# Side-chain swaps in a minibinder against a Flexistipes STAS protein

The binder covered a mostly helical surface on the sulfate transporter/antisigma-factor antagonist STAS from Flexistipes, where hydrophobic side chains lay among charged groups and adjoining loops. All structures and outcomes were computed, so each change in binding is a prediction and not a measurement.

Target sequence, possibly one domain of the protein: MNHNTVYPDEKLNKDSSSELKEKIMYSIEKNKVTFISFKNVIYLDKEGLNTLIELLEYSKKQKRELWLCEIKPEIMEIMTFTNLSNLFKMYSTSKSSE

Starting binder, 72 residues: PTPEEEIALKAKIKEVSDRYDEVIDSGDREALREVREMLNELIEELAAAGPKYTITRLFFIDLLDDVNEELA

A model of the two together, with the target as the first chain:
Amino acid sequence: MNHNTVYPDEKLNKDSSSELKEKIMYSIEKNKVTFISFKNVIYLDKEGLNTLIELLEYSKKQKRELWLCEIKPEIMEIMTFTNLSNLFKMYSTSKSSE
Amino acid sequence: PTPEEEIALKAKIKEVSDRYDEVIDSGDREALREVREMLNELIEELAAAGPKYTITRLFFIDLLDDVNEELA
Repeated sequence: MNHNTVYPDEKLNKDSSSELKEKIMYSIEKNKVTFISFKNVIYLDKEGLNTLIELLEYSKKQKRELWLCEIKPEIMEIMTFTNLSNLFKMYSTSKSSE
Repeated sequence: PTPEEEIALKAKIKEVSDRYDEVIDSGDREALREVREMLNELIEELAAAGPKYTITRLFFIDLLDDVNEELA
């Protein structure tokens, strides 16, 4: 399969990050495109952000694509003011014409 | 908040986030104390701005904890 989606739990923080990181790195190794779906993510701290940066760098090292999707508005605001939103490819599910 | 107050708050949010990033690993204790004051003020402003800023406020409380650990 050329793509895969990983679904983090509600909190993206230090406690959740090492298991999640291994799961996403494995997906990056096996697939041309990995999506991280934030549909369940309602909490994000600095440790979670640092993990996302590490995964982005790993995807570049592996010459694979990493996309983020289904990001809730308040989480998107955090990614914006921490200067991360422009670093990631983001798949939008919103219907922009409506 | 009014649209003007929202713009000012978002600018302050970004200013504090950027300053924290500059300072947190610097070893500069005076700068760390300044960032702690900025964080305390912003956290109060976010509480006053309403529930839509709850997750953002928690994010900055976590940053404040990091600064307090550095100053301990």

Binder helix 1 faced the target's Lys46, Glu77, Phe81 and Asn83, while helix 3 ran across Tyr43, Asp45, Lys46, Leu49, Glu74, Ile78, Phe81 and Thr82. Each step made one or two swaps in the template, the best design up to that point, and was compared with it.

## Step 1: D18T and D62G

Binder Asp18, in helix 1, hydrogen-bonded to target Asn83, and Asp62, in helix 3, lay against the like-charged target Asp45. Replacing them with threonine and glycine reduced predicted binding. Neither new residue kept a steady contact. Lost interactions or glycine's poor helix propensity could have been responsible, but the swaps were not separated.

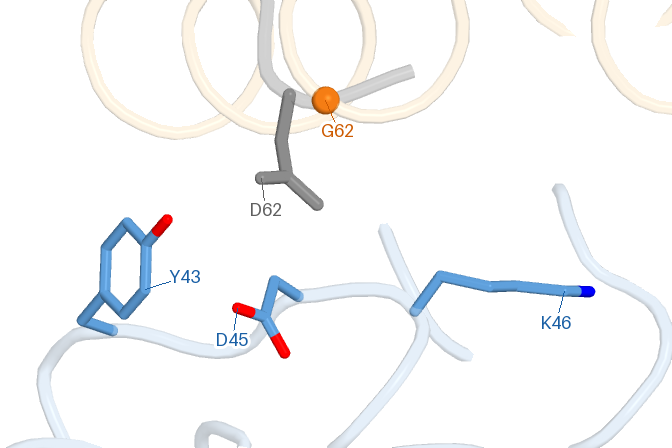
D62G near target Tyr43, Asp45 and Lys46, with the old side chain gray, the new one orange and target residues blue. Throughout, dashed lines are the polar contacts of just the one model drawn; only those that persist from model to model count as bonds in the text.

## Step 2: T56V

Binder Thr56, in helix 3, touched target Phe81 and made a backbone hydrogen bond to Glu74. With valine, predicted binding was unchanged. Val56 lost that bond but rested against Glu77 and Phe81, suggesting that a similar shape sufficed without the hydroxyl. The template kept threonine.

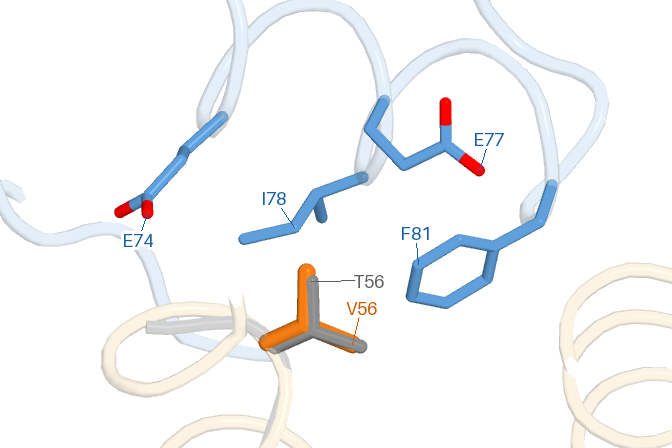
T56V with target Glu74, Glu77, Ile78 and Phe81.

## Step 3: S17W

The small Ser17 of binder helix 1 sat against target Phe81. Tryptophan in its place ranked better, and this design became the template.

Trp17 reached both Phe81 and Thr82, and its broad indole ring probably covered surface that serine had left open. Binder Lys14 now lay on Phe81 and hydrogen-bonded to its backbone, while Tyr20 bonded to target Lys46. The gain came despite the loss of binder Asp18's bond to Asn83, Asp21's salt bridge to Lys46 and Phe59's contact with Lys46.

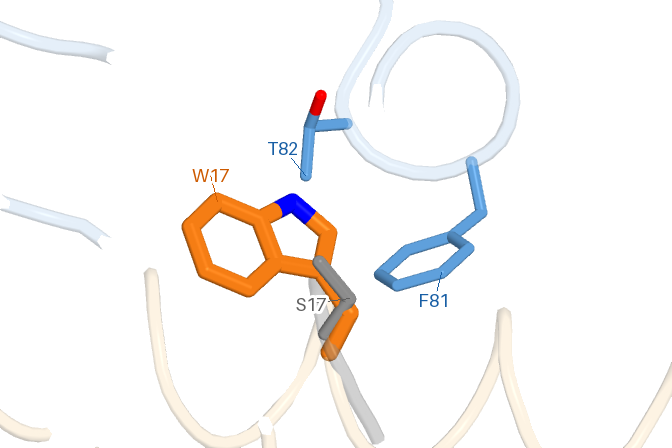
S17W with target Phe81 and Thr82.

## Step 4: I24A and F60L

Binder Ile24, in helix 1, only grazed target Lys46, whereas Phe60, in helix 3, leaned on Phe81. Alanine and leucine together were predicted to be tolerated, without a gain. Neither touched the target steadily, and binder Asp62 acquired a hydrogen bond to the Lys46 backbone. Both original contacts therefore seemed peripheral.

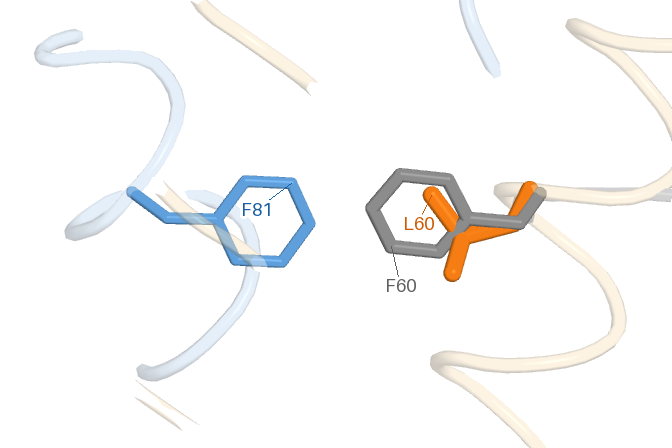
F60L beside target Phe81.

## Step 5: K10I and L63M

Binder Lys10, in helix 1, formed a salt bridge with target Glu77, and Leu63, in helix 3, rested on Lys46. The variant with isoleucine and methionine ranked far worse, and no reliable binding arrangement emerged. Isoleucine cannot pair with a carboxylate, and methionine is more flexible than leucine, so either swap might have contributed.

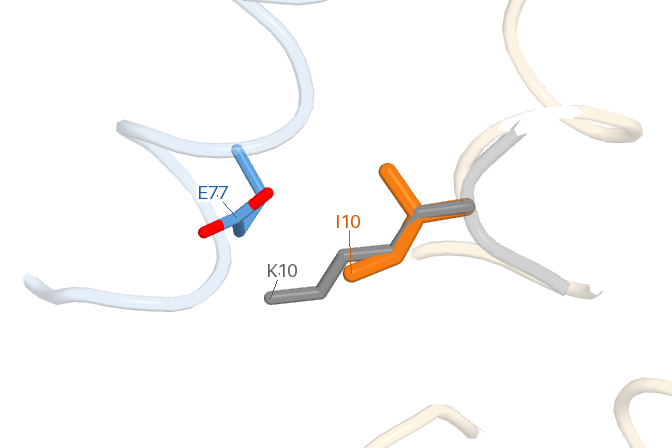
K10I near target Glu77, with the variant overlaid on the template's pose.

## Step 6: F59S

From helix 3, binder Phe59 nestled among target Asp45, Leu49, Ile78, Phe81 and Thr82. Serine was predicted to be severely damaging, leaving the binder's placement uncertain. So small and polar a side chain would presumably have left this largely hydrophobic pocket unfilled.

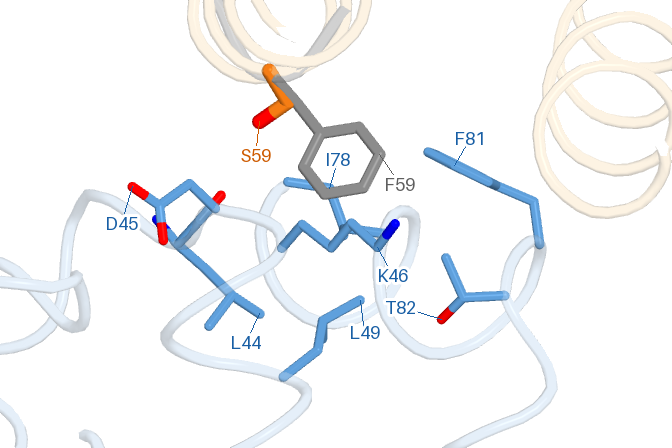
F59S overlaid on the template's pose, with target residues including Leu49, Ile78 and Phe81.

## Step 7: F59Y

This swap added a hydroxyl to binder Phe59, the ring lying against target Leu49, Ile78 and Phe81. Predicted binding fell sharply. Tyr59 kept the old contacts and added Leu44 and Lys46, but binder Tyr20 and Leu63 no longer packed against Lys46, nor Asp62 against Asp45. The hydroxyl may have been buried without a partner, displacing the ring and its neighbors.

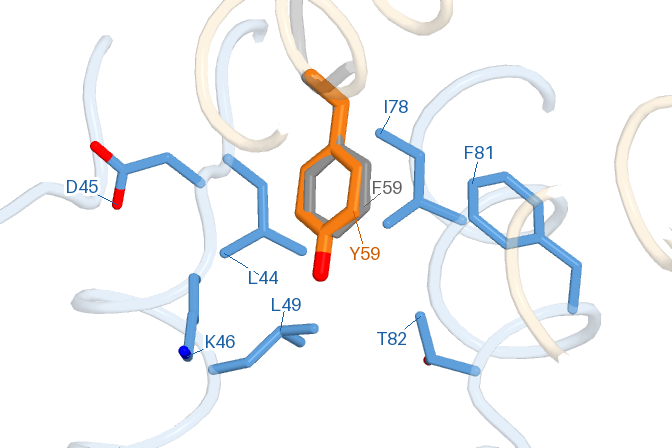
F59Y among target residues including Leu44, Leu49, Ile78 and Phe81.

## Step 8: D62K

Lysine reversed the charge of binder Asp62, which lay close against target Asp45. The variant ranked about level with the template and was not retained. Lys62 did form a salt bridge with Asp45, but such pairs often yield little at an interface edge, where water competes for both charges.

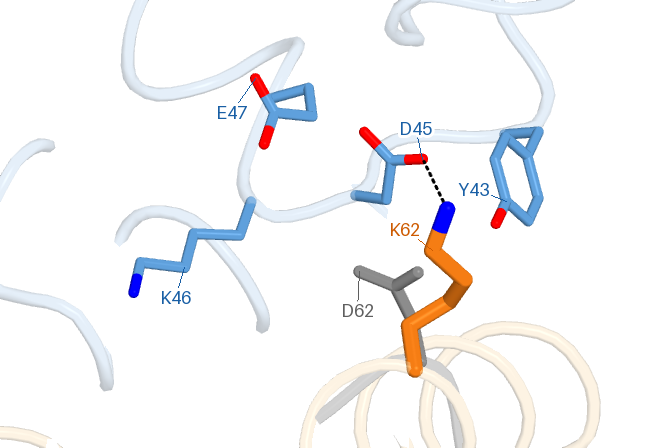
D62K with target Tyr43, Asp45, Lys46 and Glu47.

## Step 9: Y20F and L58Y

Binder Tyr20, in helix 1, touched and hydrogen-bonded to target Lys46, and Leu58, in helix 3, contacted Tyr43. Phenylalanine and tyrosine, respectively, left predicted binding unchanged. Both stayed against the same partners, while binder Ile55 reached Ile75 and Thr56 gained a hydrogen bond to Glu74. The Tyr20 hydroxyl appeared dispensable, at least in this combination.

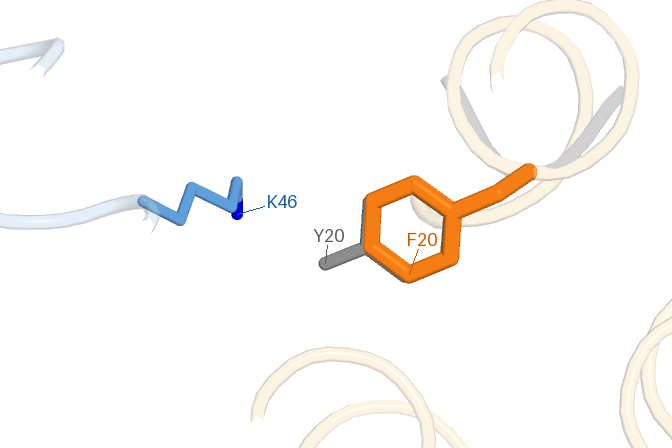
Y20F beside target Lys46.

## Step 10: F59K

Lysine replaced binder Phe59 in the pocket lined by target Leu49, Ile78 and Phe81. The design ranked far worse and had no dependable modelled pose. Although target Asp45 was nearby, burying a charge in place of an aromatic ring was probably too costly.

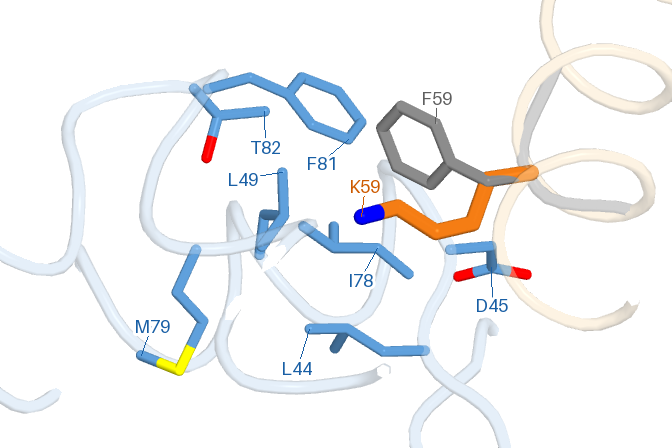
F59K overlaid on the template's pose, with target residues including Asp45, Leu49, Ile78 and Phe81.

## Step 11: K52R and F59W

Binder Lys52, in a loop, brushed target Glu74, while Phe59 occupied the pocket beside Leu49, Ile78, Phe81 and Thr82. With arginine and tryptophan, the binder was predicted to bind much more weakly.

Arg52 remained marginal. Trp59 gained Leu44 and Lys46 but lost Thr82, binder Lys14 came off Phe81, and Tyr20 stopped packing against Lys46. An oversized ring pushing helix 1 away was a plausible cause, although F59W was not tested alone.

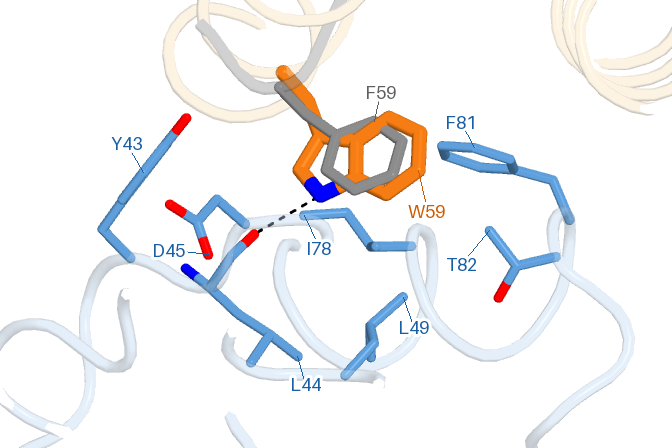
F59W among target residues including Leu44, Leu49, Ile78 and Phe81.

## Step 12: I55L and D62S

In helix 3, binder Ile55 met target Glu74 through packing and a backbone hydrogen bond, and Asp62 adjoined Asp45. Leucine and serine were predicted to be tolerated but brought no advantage. Leu55 lost the bond and spread onto Ile42 and Ile75. Ser62 stayed against Asp45 and bonded to the Lys46 backbone, and binder Trp17 reached Lys46. These changes may have been minor or may have offset one another.

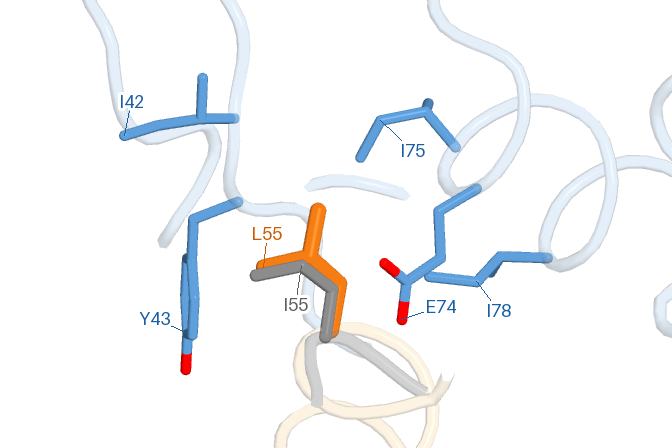
I55L with target Ile42, Tyr43, Glu74, Ile75 and Ile78.

## Step 13: K14R and Y20E

Binder Lys14 lay on target Phe81 and bonded to its backbone, and Tyr20 engaged Lys46. The arginine and glutamate variant ranked worse. Arg14 only skimmed Thr80, Phe81 and Asn83, while Glu20 formed a salt bridge with Lys46. The new charge pair apparently did not repay the lost contacts, though neither swap could be singled out.

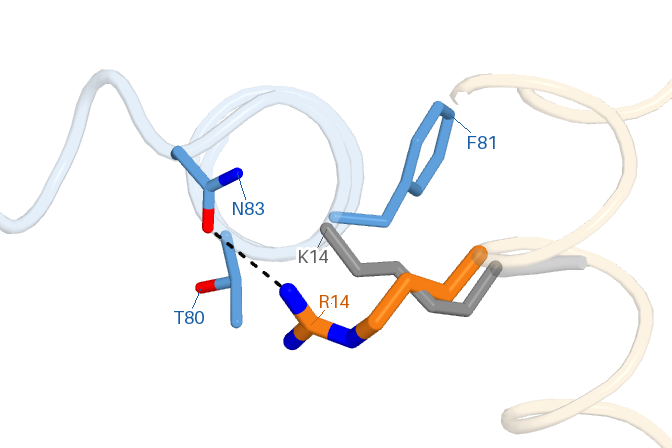
K14R near target Thr80, Phe81 and Asn83.

## Step 14: I55A and D66N

Binder Ile55 packed against target Glu74 and made a backbone bond to it, while Asp66, farther along helix 3, had only glancing contact with Lys46. Alanine and asparagine improved predicted binding, and both entered the template alongside Trp17.

Ala55 preserved the Glu74 interactions, and Asn66 remained peripheral. Binder Trp17 gained contact with Lys46 and Asp62 bonded to its backbone, whereas Tyr20 left Lys46 and Thr56 lost its backbone bond to Glu74. Less bulk may have let helix 3 settle differently, or removing a negative charge may have helped. The credit belonged to the pair.

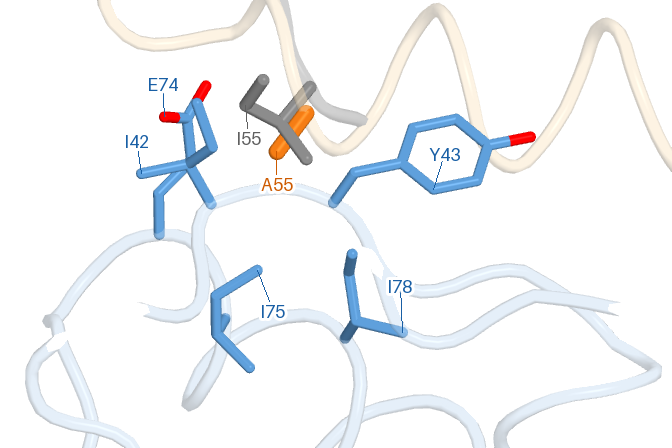
I55A with target Ile42, Tyr43, Glu74, Ile75 and Ile78.

## Step 15: K10I and F59K

Binder Lys10 still paired with target Glu77, and Phe59 still filled the pocket beside Leu49 and Ile78. Introducing isoleucine and lysine was predicted to be highly damaging, and no credible pose was found. F59K alone had done the same to the previous template, so this result revealed little about Lys10.

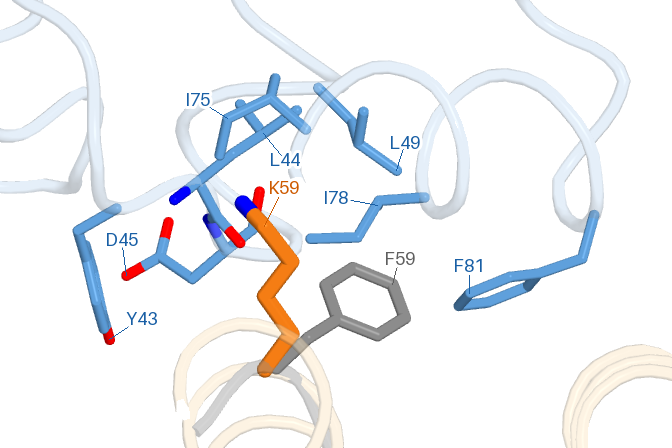
F59K overlaid on the template's pose, with target residues including Leu49, Ile75, Ile78 and Phe81.

## Step 16: F59Y and F60I

Binder Phe59 and Phe60 both touched target Phe81, the former from within the pocket. With tyrosine and isoleucine, predicted binding was greatly reduced. Tyr59 kept the pocket contacts and added Lys46, but Ile60 had no steady partner and binder Trp17 lost Lys46. New contacts from Lys10 to Glu77 and Lys14 to Asn83 evidently did not compensate. Given step 7, the tyrosine was the likelier cause.

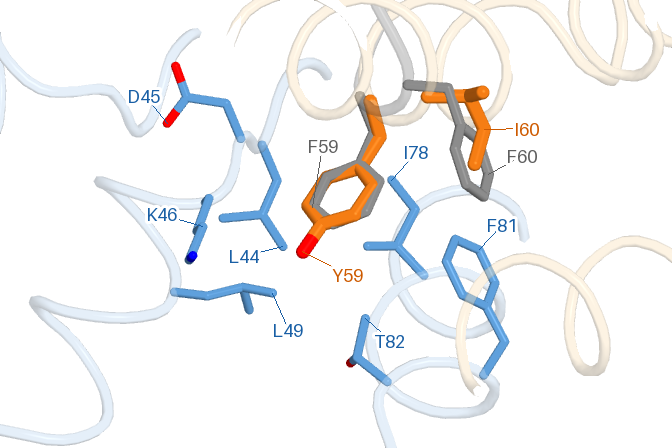
F59Y and F60I with target residues including Lys46, Leu49, Ile78 and Phe81.

## Step 17: A55M

Binder Ala55 sat against target Glu74, bonded to it through the backbone. The methionine variant was predicted to bind more weakly. Met55 retained those interactions and reached Ile42 and Ile75, and binder Thr56 regained its backbone bond to Glu74. The added contacts did not explain the decline, but, as with leucine in step 12, extending toward these isoleucines brought no benefit.

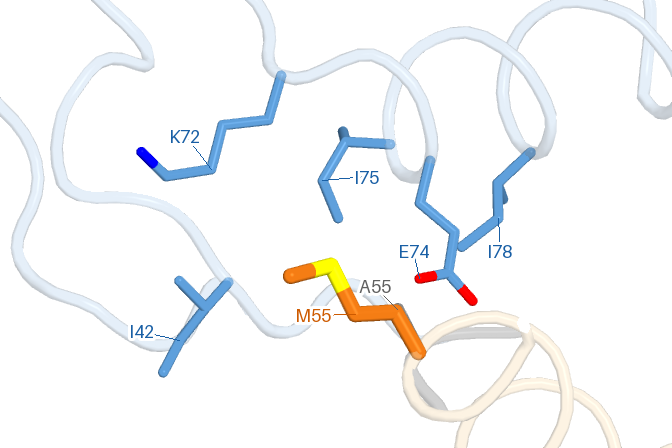
A55M with target Ile42, Lys72, Glu74, Ile75 and Ile78.

## Step 18: D62H

Binder Asp62 lay against target Asp45 and now also bonded to the Lys46 backbone. Histidine ranked far worse, with no well-defined pose. Because lysine and serine had been tolerated on the previous template, loss of the acid was an unlikely explanation. A rigid ring may have fitted poorly, but no contacts were available to confirm this.

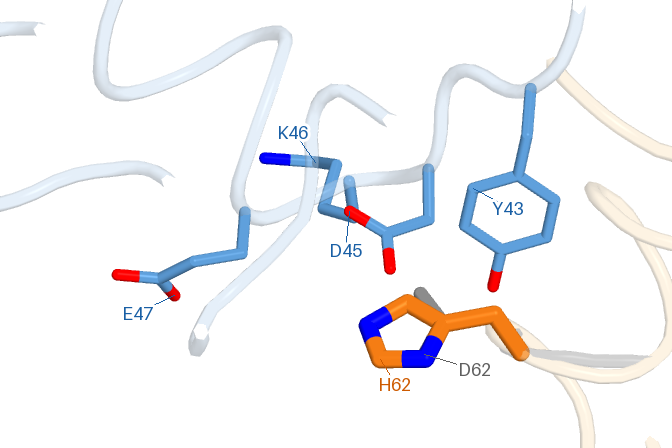
D62H overlaid on the template's pose, with target Tyr43, Asp45, Lys46 and Glu47.

## Step 19: F60L

Binder Phe60, resting on target Phe81, was changed to leucine, this time alone. Predicted binding was unchanged, and the template stood. Leu60 made no lasting target contact, which supported the inference from step 4 that this ring contributed little.

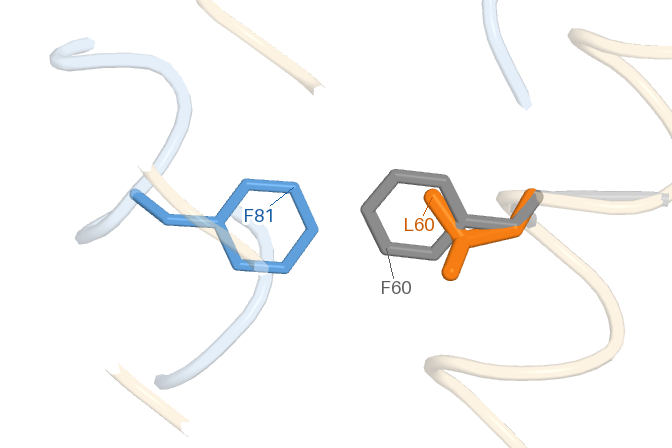
F60L next to target Phe81.

## The final design and the target's preferences

The best design came from step 14 and carried S17W, I55A and D66N. It ranked far better than the starting binder, and its interface was predicted with confidence.

Final sequence: PTPEEEIALKAKIKEVWDRYDEVIDSGDREALREVREMLNELIEELAAAGPKYTATRLFFIDLLDNVNEELA

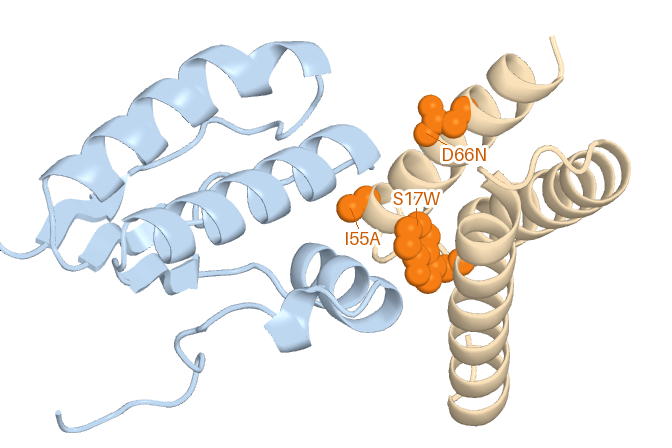
The final complex, with the target pale blue, the binder pale orange and side chains that differ from the start as orange spheres.

Above all, the predictions favored phenylalanine at binder position 59, in the pocket formed by target Asp45, Leu49, Ile78, Phe81 and Thr82. Every variant with a smaller, charged, hydroxylated or larger side chain there ranked far worse. They also favored a broad aromatic at position 17, where tryptophan covered target Phe81, Thr82 and Lys46. Alanine at 55, beside Glu74, was preferred to methionine, and its gain over isoleucine came together with a neutral asparagine at 66.

Binder Lys10, paired with Glu77, Lys14, on Phe81, and Leu63, on Lys46, appeared worth keeping, although each was changed only alongside another swap. Positions 56 and 60 accepted valine and leucine, respectively, and position 62 accepted lysine or serine. The predictions argued against histidine at 62, less clearly against glycine there, and against adding contacts or salt bridges at the expense of a close fit around target Phe81.